# Tuning a minibinder against uroporphyrin-III C-methyltransferase

The starting design is a 93-residue helical minibinder that rests its third and fourth helices against a bacterial protein, uroporphyrin-III C-methyltransferase. All structures and binding changes here are computed predictions, not measurements.

Target sequence: MTQIWTKRAYAEAHANDGTRILVDRVWPRGVSKHDLNIAAWEKDVAPSKDLRQWFNHDPGKWDEFRDAYFAELDKRRDAVERIAGQVREGRVTLIYGAKDERHNNAVALKDYLERRSVT

Starting binder: RTLEERKATRMTPAQVRELARRARAIVGKNELALLMIEDLERKAATPAGVTWGQADELVDDILESAPSFRFSAEVVSQLRTLRGEVLRAIAQQ

In silico complex, binder last:
Amino acid sequence: MTQIWTKRAYAEAHANDGTRILVDRVWPRGVSKHDLNIAAWEKDVAPSKDLRQWFNHDPGKWDEFRDAYFAELDKRRDAVERIAGQVREGRVTLIYGAKDERHNNAVALKDYLERRSVT
Amino acid sequence: RTLEERKATRMTPAQVRELARRARAIVGKNELALLMIEDLERKAATPAGVTWGQADELVDDILESAPSFRFSAEVVSQLRTLRGEVLRAIAQQ
């Protein structure tokens, strides 16, 4: 049984995180490579700049953001498959910078990956 | 041609090498920025290659990361100049 976690880049890395993958387009401000302790930086699964700017962290736009982001992910199959391959091997923690821990790209990406594993 | 069609135009290998050379000269020994440039070069070596849109994304991503990379104002200015050149090349596709 595999599990996908999400964790802010500013939270402490822990051994239980498994494979840590940064899924933001840009590097989190003020975090060293050592402290972030990621196995991979998958920029290609991050939301487009236009979609991120449109969403602007607005929880009222969450459902629309998620649907639009899923459509973008459908076009980025190589990057999605690299992450899915890691999930099959063990725990993966998707690392993100956003302050809102419930409505962010990593939560949406987790949802996307979990839906694929059911079908 | 639309902007999206122009961005989708593939760069030649020589154009990718020149972009990478220019970007490296600007970012110096910054390890994370160098990894971003190397990623573009790896994509350029695949049959799919690299588009001008991906070149713009690279430079813009480095610029957006500039605070995290602690780039000086001069380095930021040089990156903006490089991005302007990429945007002009896109406009001419």
């Amino acid at each position: 049984m595999t599990q996908i976690w999400t964790k802010r880049a500013y939270a402490e890395a822990h051994a239980n995180d498994g494979t840590r993958i940064l899924v933001d387009r840009v590097w989190p401000r003020g975090v060293s490579k050592h402290d972030l302790n990621i196995a991979a930086w998958e920029k290609d699964v991050a939301p487009s700049k236009d979609l991120r700017q449109w969403f602007n962290h607005d929880p009222g736009k969450w459902d629309e953001f998620r649907d639009a982001y899923f459509a973008e992910l459908d076009k980025r199959r190589d990057a999605v498959e690299r992450i899915a391959g890691q999930v099959r091997e063990g725990r993966v923690t998707l690392i993100y910078g956003a302050k809102d821990e419930r409505h962010n790209n990593a939560v949406a990406l987790k949802d996307y990956l979990e839906r694929r594993s059911v079908t | 041609r639309t902007l999206e069609e122009r961005k989708a135009t593939r760069m030649t290998p020589a154009q990718v090498r020149e972009l990478a050379r220019r970007a490296r000269a600007i970012v110096g020994k910054n390890e994370l920025a160098l990894l971003m440039i190397e990623d573009l070069e790896r994509k350029a070596a695949t049959p799919a290659g690299v588009t001008w849109g991906q070149a713009d994304e690279l430079v813009d991503d480095i610029l957006e990361s500039a605070p995290s990379f602690r780039f000086s104002a001069e380095v930021v200015s040089q990156l903006r100049t490089l991005r302007g050149e990429v945007l002009r090349a896109i406009a001419q596709q």

The binder's L32 and F69 lie against target W27, its M36 against W41, and its P67 and S68 against R29, all in target loops. Salt bridges join binder E31, D39, D60, D61 and E64 to the target's lysines and arginines, while binder K43 pairs with target D44.

Each candidate makes one swap in the reference, meaning the best design so far.

## 1. P67E

Binder P67, in helix 4, rests against target R29. What is the predicted effect of P67E on binding? None.

The glutamate forms a salt bridge with R29, which may only repay the lost proline contact. The starting design remains the reference.

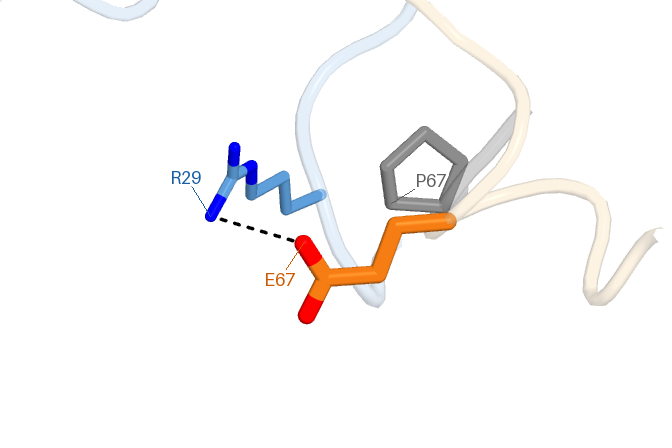
P67E beside target R29, with the old side chain in gray, the new one in orange and the target's residues in blue. The close-ups each come from a single predicted structure, whose polar contacts are dashed; only those that persist from model to model count as bonds in the text.

## 2. E31Y

Binder E31, in helix 3, forms a salt bridge with target K33. Is E31Y expected to enhance or reduce affinity? It is expected to reduce it, so E31 stays.

The tyrosine cannot be placed reliably. Losing the negative charge beside the lysine is a plausible cause, as is the added bulk.

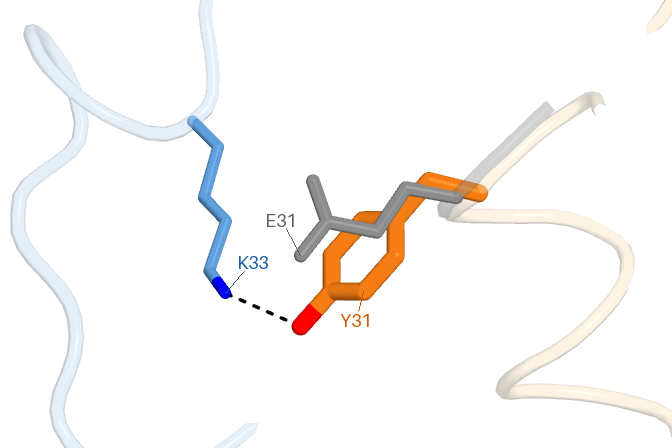
E31Y with target K33.

## 3. E64G

Binder E64, in helix 4, touches target V26 and pairs with R52. Is predicted binding increased, decreased or unchanged by E64G? Decreased, and the swap is dropped.

The new geometry is uncertain, but glycine has no side chain to supply either contact, and it may also loosen the helix.

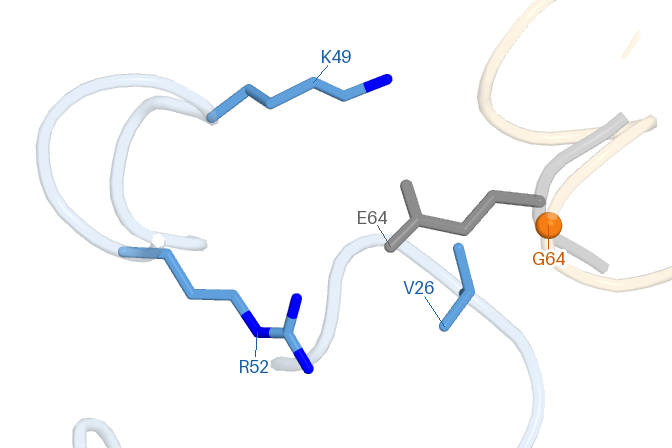
E64G with target V26, K49 and R52.

## 4. S65N

Binder S65, in helix 4, only grazes target V26 and W27. Does S65N make the design bind better? Yes, predicted binding rises sharply.

The asparagine hydrogen-bonds to the backbone of target R25 and W27 and sits against V26. Its longer amide side chain probably reaches loop groups that serine cannot. This candidate becomes the reference.

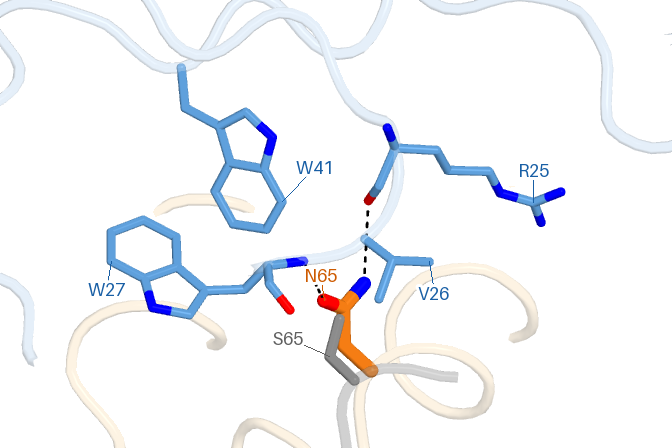
S65N with target R25, V26, W27 and W41.

## 5. E64Y

In the new reference, binder E64 bridges to target R25 and R52 and still touches V26. Is E64Y predicted to strengthen or weaken binding? To weaken it greatly.

Tyrosine keeps the V26 contact but loses both salt bridges, suggesting that packing cannot replace charge here. The reference keeps E64.

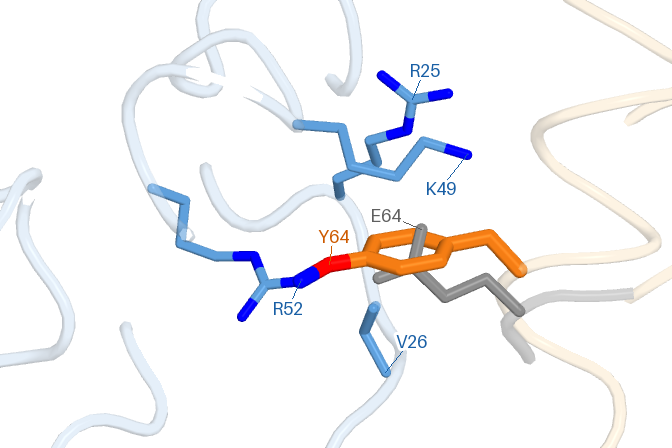
E64Y with target R25, V26, K49 and R52.

## 6. E64K

E64K replaces the same glutamate, the partner of target R25 and R52, with lysine. Does it reduce affinity? Yes, modelled affinity falls steeply, and the swap is discarded.

There is no dependable picture of the lysine's contacts, but a positive charge would likely be repelled by this basic patch.

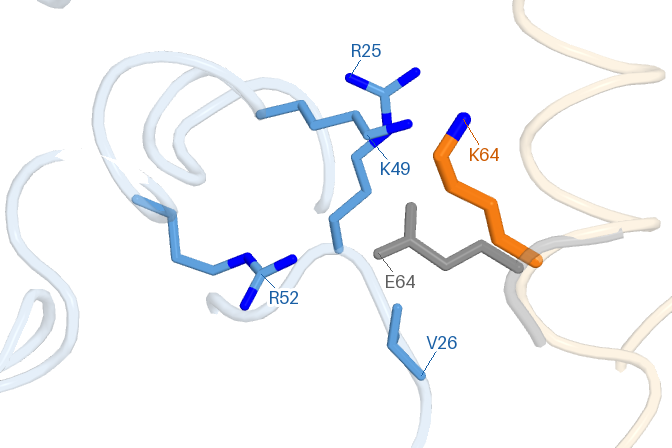
E64K with target R25, V26, K49 and R52.

## 7. P67W

Binder P67 still leans on target R29. Which word describes the predicted binding consequence of P67W? Decline.

Tryptophan also lies against R29, so the contacts do not explain the drop. The large ring may be harder to accommodate. Proline stays.

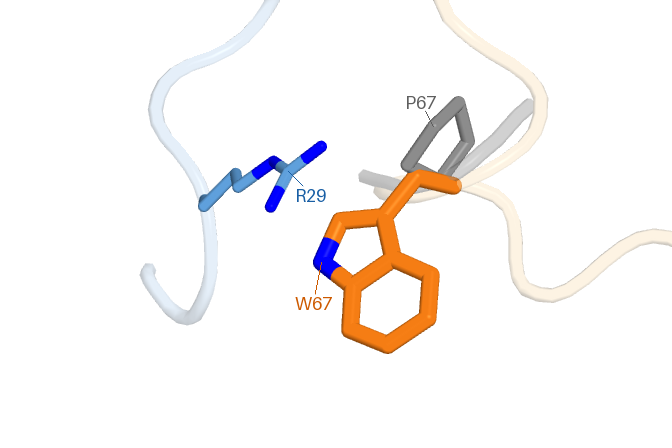
P67W with target R29.

## 8. E31W

Binder E31 both touches target K33 and pairs with its charge. Should we expect E31W to enhance or reduce affinity? A large reduction is expected, so the reference holds.

Tryptophan keeps contact with K33 but loses the salt bridge, and a new contact between binder L32 and target W41 does not compensate. Both aromatic swaps fare worse, probably through lost charge, excess size or both.

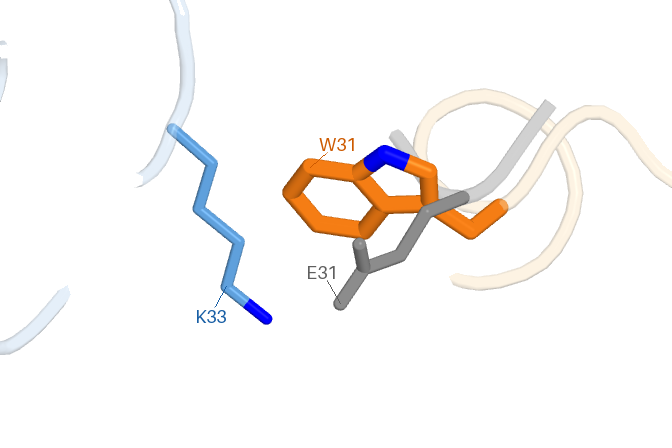
E31W with target K33.

## 9. S68W

Binder S68, in helix 4, hydrogen-bonds to the backbone of target W27 and nestles against W27 and R29. Does S68W leave computed binding increased, decreased or unchanged? Heavily decreased.

No reliable placement emerges for the tryptophan. It likely crowds the loop and gives up serine's hydrogen bond. S68 is retained.

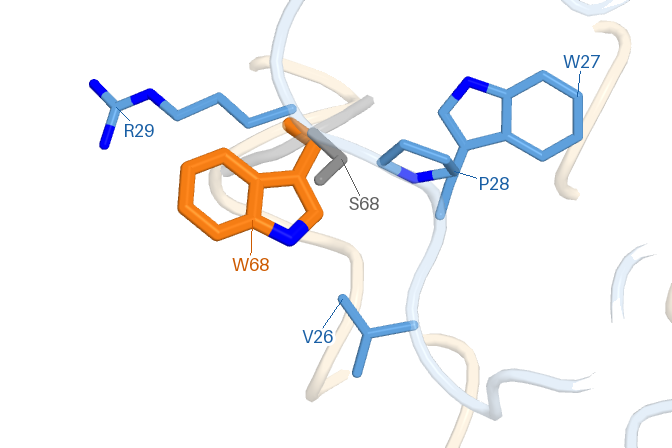
S68W with target V26, W27, P28 and R29.

## 10. D60G

Binder D60, in helix 4, makes salt bridges with target R25 and K49. Does D60G improve binding? No, predicted binding stays about the same.

Glycine makes no lasting contact with the target. The bridges may be dispensable because binder D61 and E64 also offer negative charge nearby. With no gain, the swap is not kept.

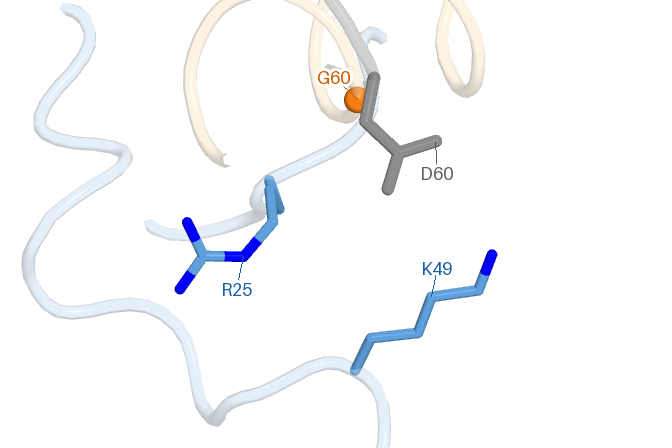
D60G with target R25 and K49.

## 11. L79V

Binder L79 sits in helix 5, without any consistent target contact. Is L79V predicted to strengthen or weaken binding? To strengthen it.

Valine makes no such contact either, so the interface offers no explanation. The smaller side chain might change how the binder's helices settle together. L79V joins S65N in the reference.

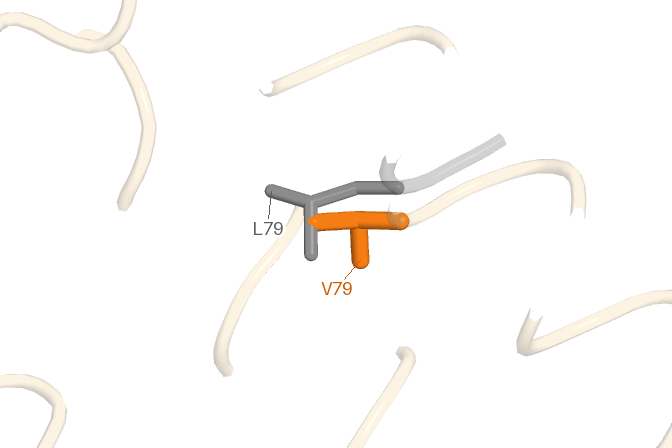
L79V, with no target residue close enough to draw.

## 12. K43N

The binder's K43, in helix 3, forms a salt bridge with target D44. Does K43N reduce affinity? Yes, predicted affinity decreases.

The shorter, neutral asparagine only brushes D44, which suggests that the charge pair is useful. The lysine stays.

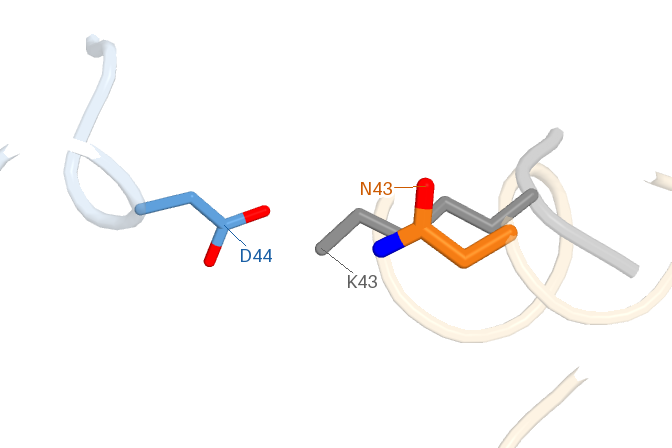
Binder swap K43N with target D44.

## 13. S68D

Binder S68 lies against target W27 and hydrogen-bonds to its backbone. What does S68D mean for predicted binding? Decline, and a steep one.

Aspartate instead touches target R29 and bonds to the backbone of G30. Binder N65 also loses its bond to target R25, while binder E31 and F69 lose their packing with target K33 and W41, respectively. The swap seems to disturb the wider fit and is dropped.

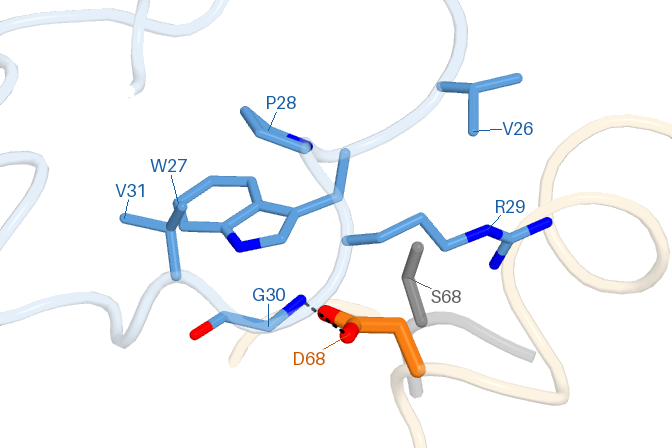
S68D with target V26, W27, P28, R29, G30 and V31.

## 14. M36I

Binder M36, in helix 3, rests on the target's W41 and K43. Is M36I expected to enhance or reduce affinity? It is expected to enhance it.

Isoleucine keeps both contacts, and binder L35 now reaches W41, although binder E31 loses its salt bridge to target K33. The more rigid, branched side chain may seat the helix better on the tryptophan. M36I is carried forward.

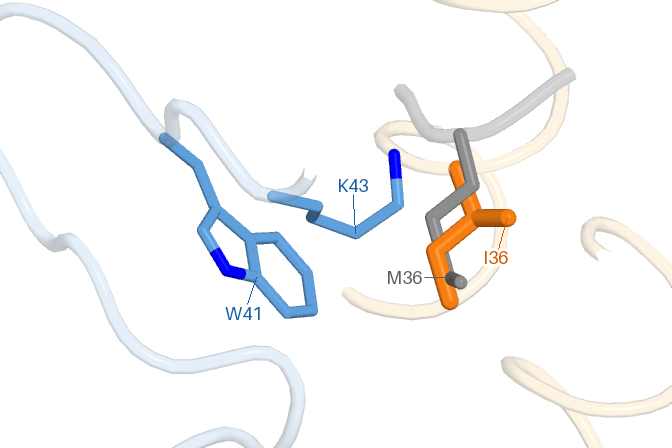
M36I with target W41 and K43.

## 15. R17A

Binder R17, in helix 2, has no persistent contact with the target. Is modelled binding increased, decreased or unchanged with R17A? Essentially unchanged.

Alanine does not engage the target either, as fits a position outside the interface. The reference keeps R17.

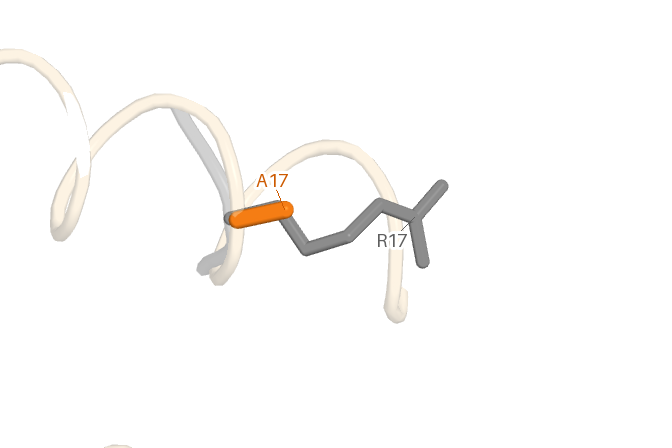
R17A, with no target residue near enough to show.

## 16. S68D

With M36I in place, binder S68 bonds to the backbone of target W27 and touches W27 and R29. Does S68D make this version bind better? No, it is predicted to bind far worse.

Aspartate touches R29 and forms a salt bridge with it, but the W27 contacts disappear. A charge pair apparently cannot stand in for serine's fit against the backbone, so S68 remains.

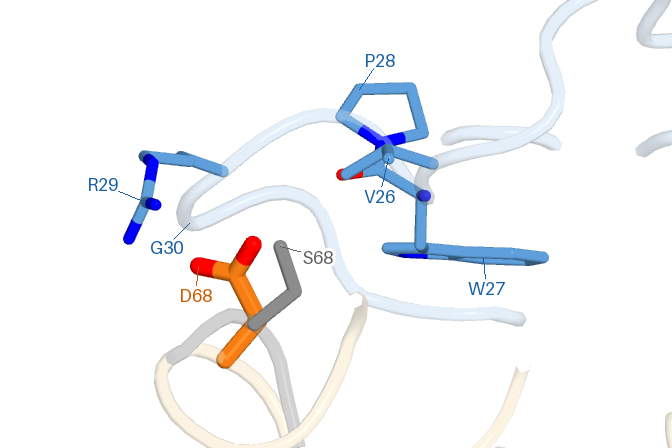
S68D with target V26, W27, P28, R29 and G30.

## 17. L58F

Binder L58 belongs to helix 4 but makes no regular contact with the target. Is L58F predicted to strengthen or weaken binding? To strengthen it, and this candidate becomes the reference.

Phenylalanine gains no stable target contact, leaving the result unexplained. One possibility is that it fills space within the binder and steadies this interface helix.

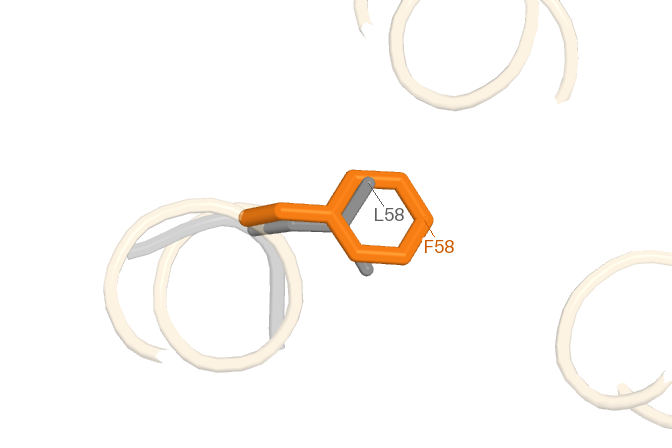
L58F, with no target residue within drawing range.

## 18. P67E

In the updated reference, binder P67 continues to touch target R29. Does P67E reduce affinity here? No, predicted affinity holds steady.

As in the starting design, glutamate pairs with R29 for what looks like an even trade. The swap is not adopted.

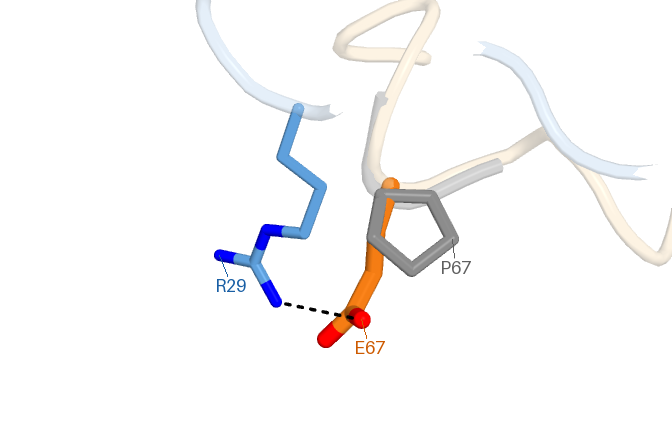
P67E with target R29.

## 19. N65M

Binder N65 hydrogen-bonds to the backbone of target R25 and W27 and contacts V26 and W41. What word sums up the predicted effect of N65M on binding? Decline, by a wide margin.

Methionine lies against V26, W27 and W41 but makes neither hydrogen bond. Other contacts shift too: binder I36 and D61 stop packing against target K43, binder E64 moves its packing from target K49 to V26, and binder E31 regains its bridge to target K33. The missing backbone bonds are the likeliest cause, and N65 stays.

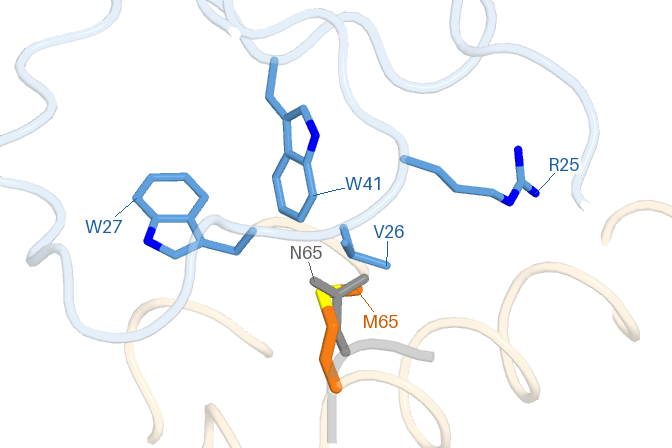
N65M with target R25, V26, W27 and W41.

## The best design

The best of the series is candidate 17, which carries M36I/L58F/S65N/L79V. It is predicted to bind far better than the start, and its interface is modelled with confidence.

Final binder: RTLEERKATRMTPAQVRELARRARAIVGKNELALLIIEDLERKAATPAGVTWGQADEFVDDILENAPSFRFSAEVVSQVRTLRGEVLRAIAQQ

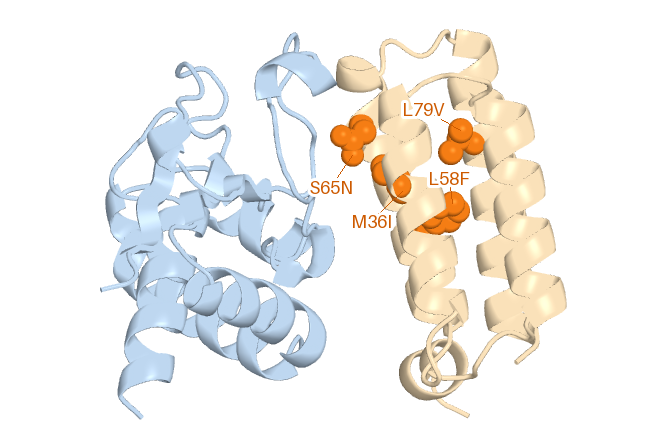
The whole final complex, with the target in pale blue, the binder in pale orange and the side chains that differ from the start as orange spheres.

## What this target wants

Above all, the predictions favor compact, neutral, polar side chains that hydrogen-bond to the backbone of the target's R25–W27 loop. That means asparagine at binder position 65 and serine at 68. Methionine at 65 and tryptophan or aspartate at 68 carry large predicted penalties.

They also favor particular charges: glutamate at binder 64 facing the basic patch around target R52, and lysine at binder 43 facing target D44. Glutamate at binder 31 beats aromatic rings, although the best design keeps only its packing against target K33. Not every salt bridge matters, since removing those of binder D60 or adding one at 67 changes little.

The target's W27 and W41 are covered by hydrophobic binder residues L32, L35, I36 and F69. Only position 36 is varied among these, and there the predictions prefer isoleucine to methionine. They also favor binder F58 and V79, presumably through indirect effects on the fold.

The predictions argue against bulky aromatics at binder 31, 67 and 68, against removing the negative charge at 64, and against trading the backbone hydrogen bonds at 65 and 68 for extra packing or a salt bridge.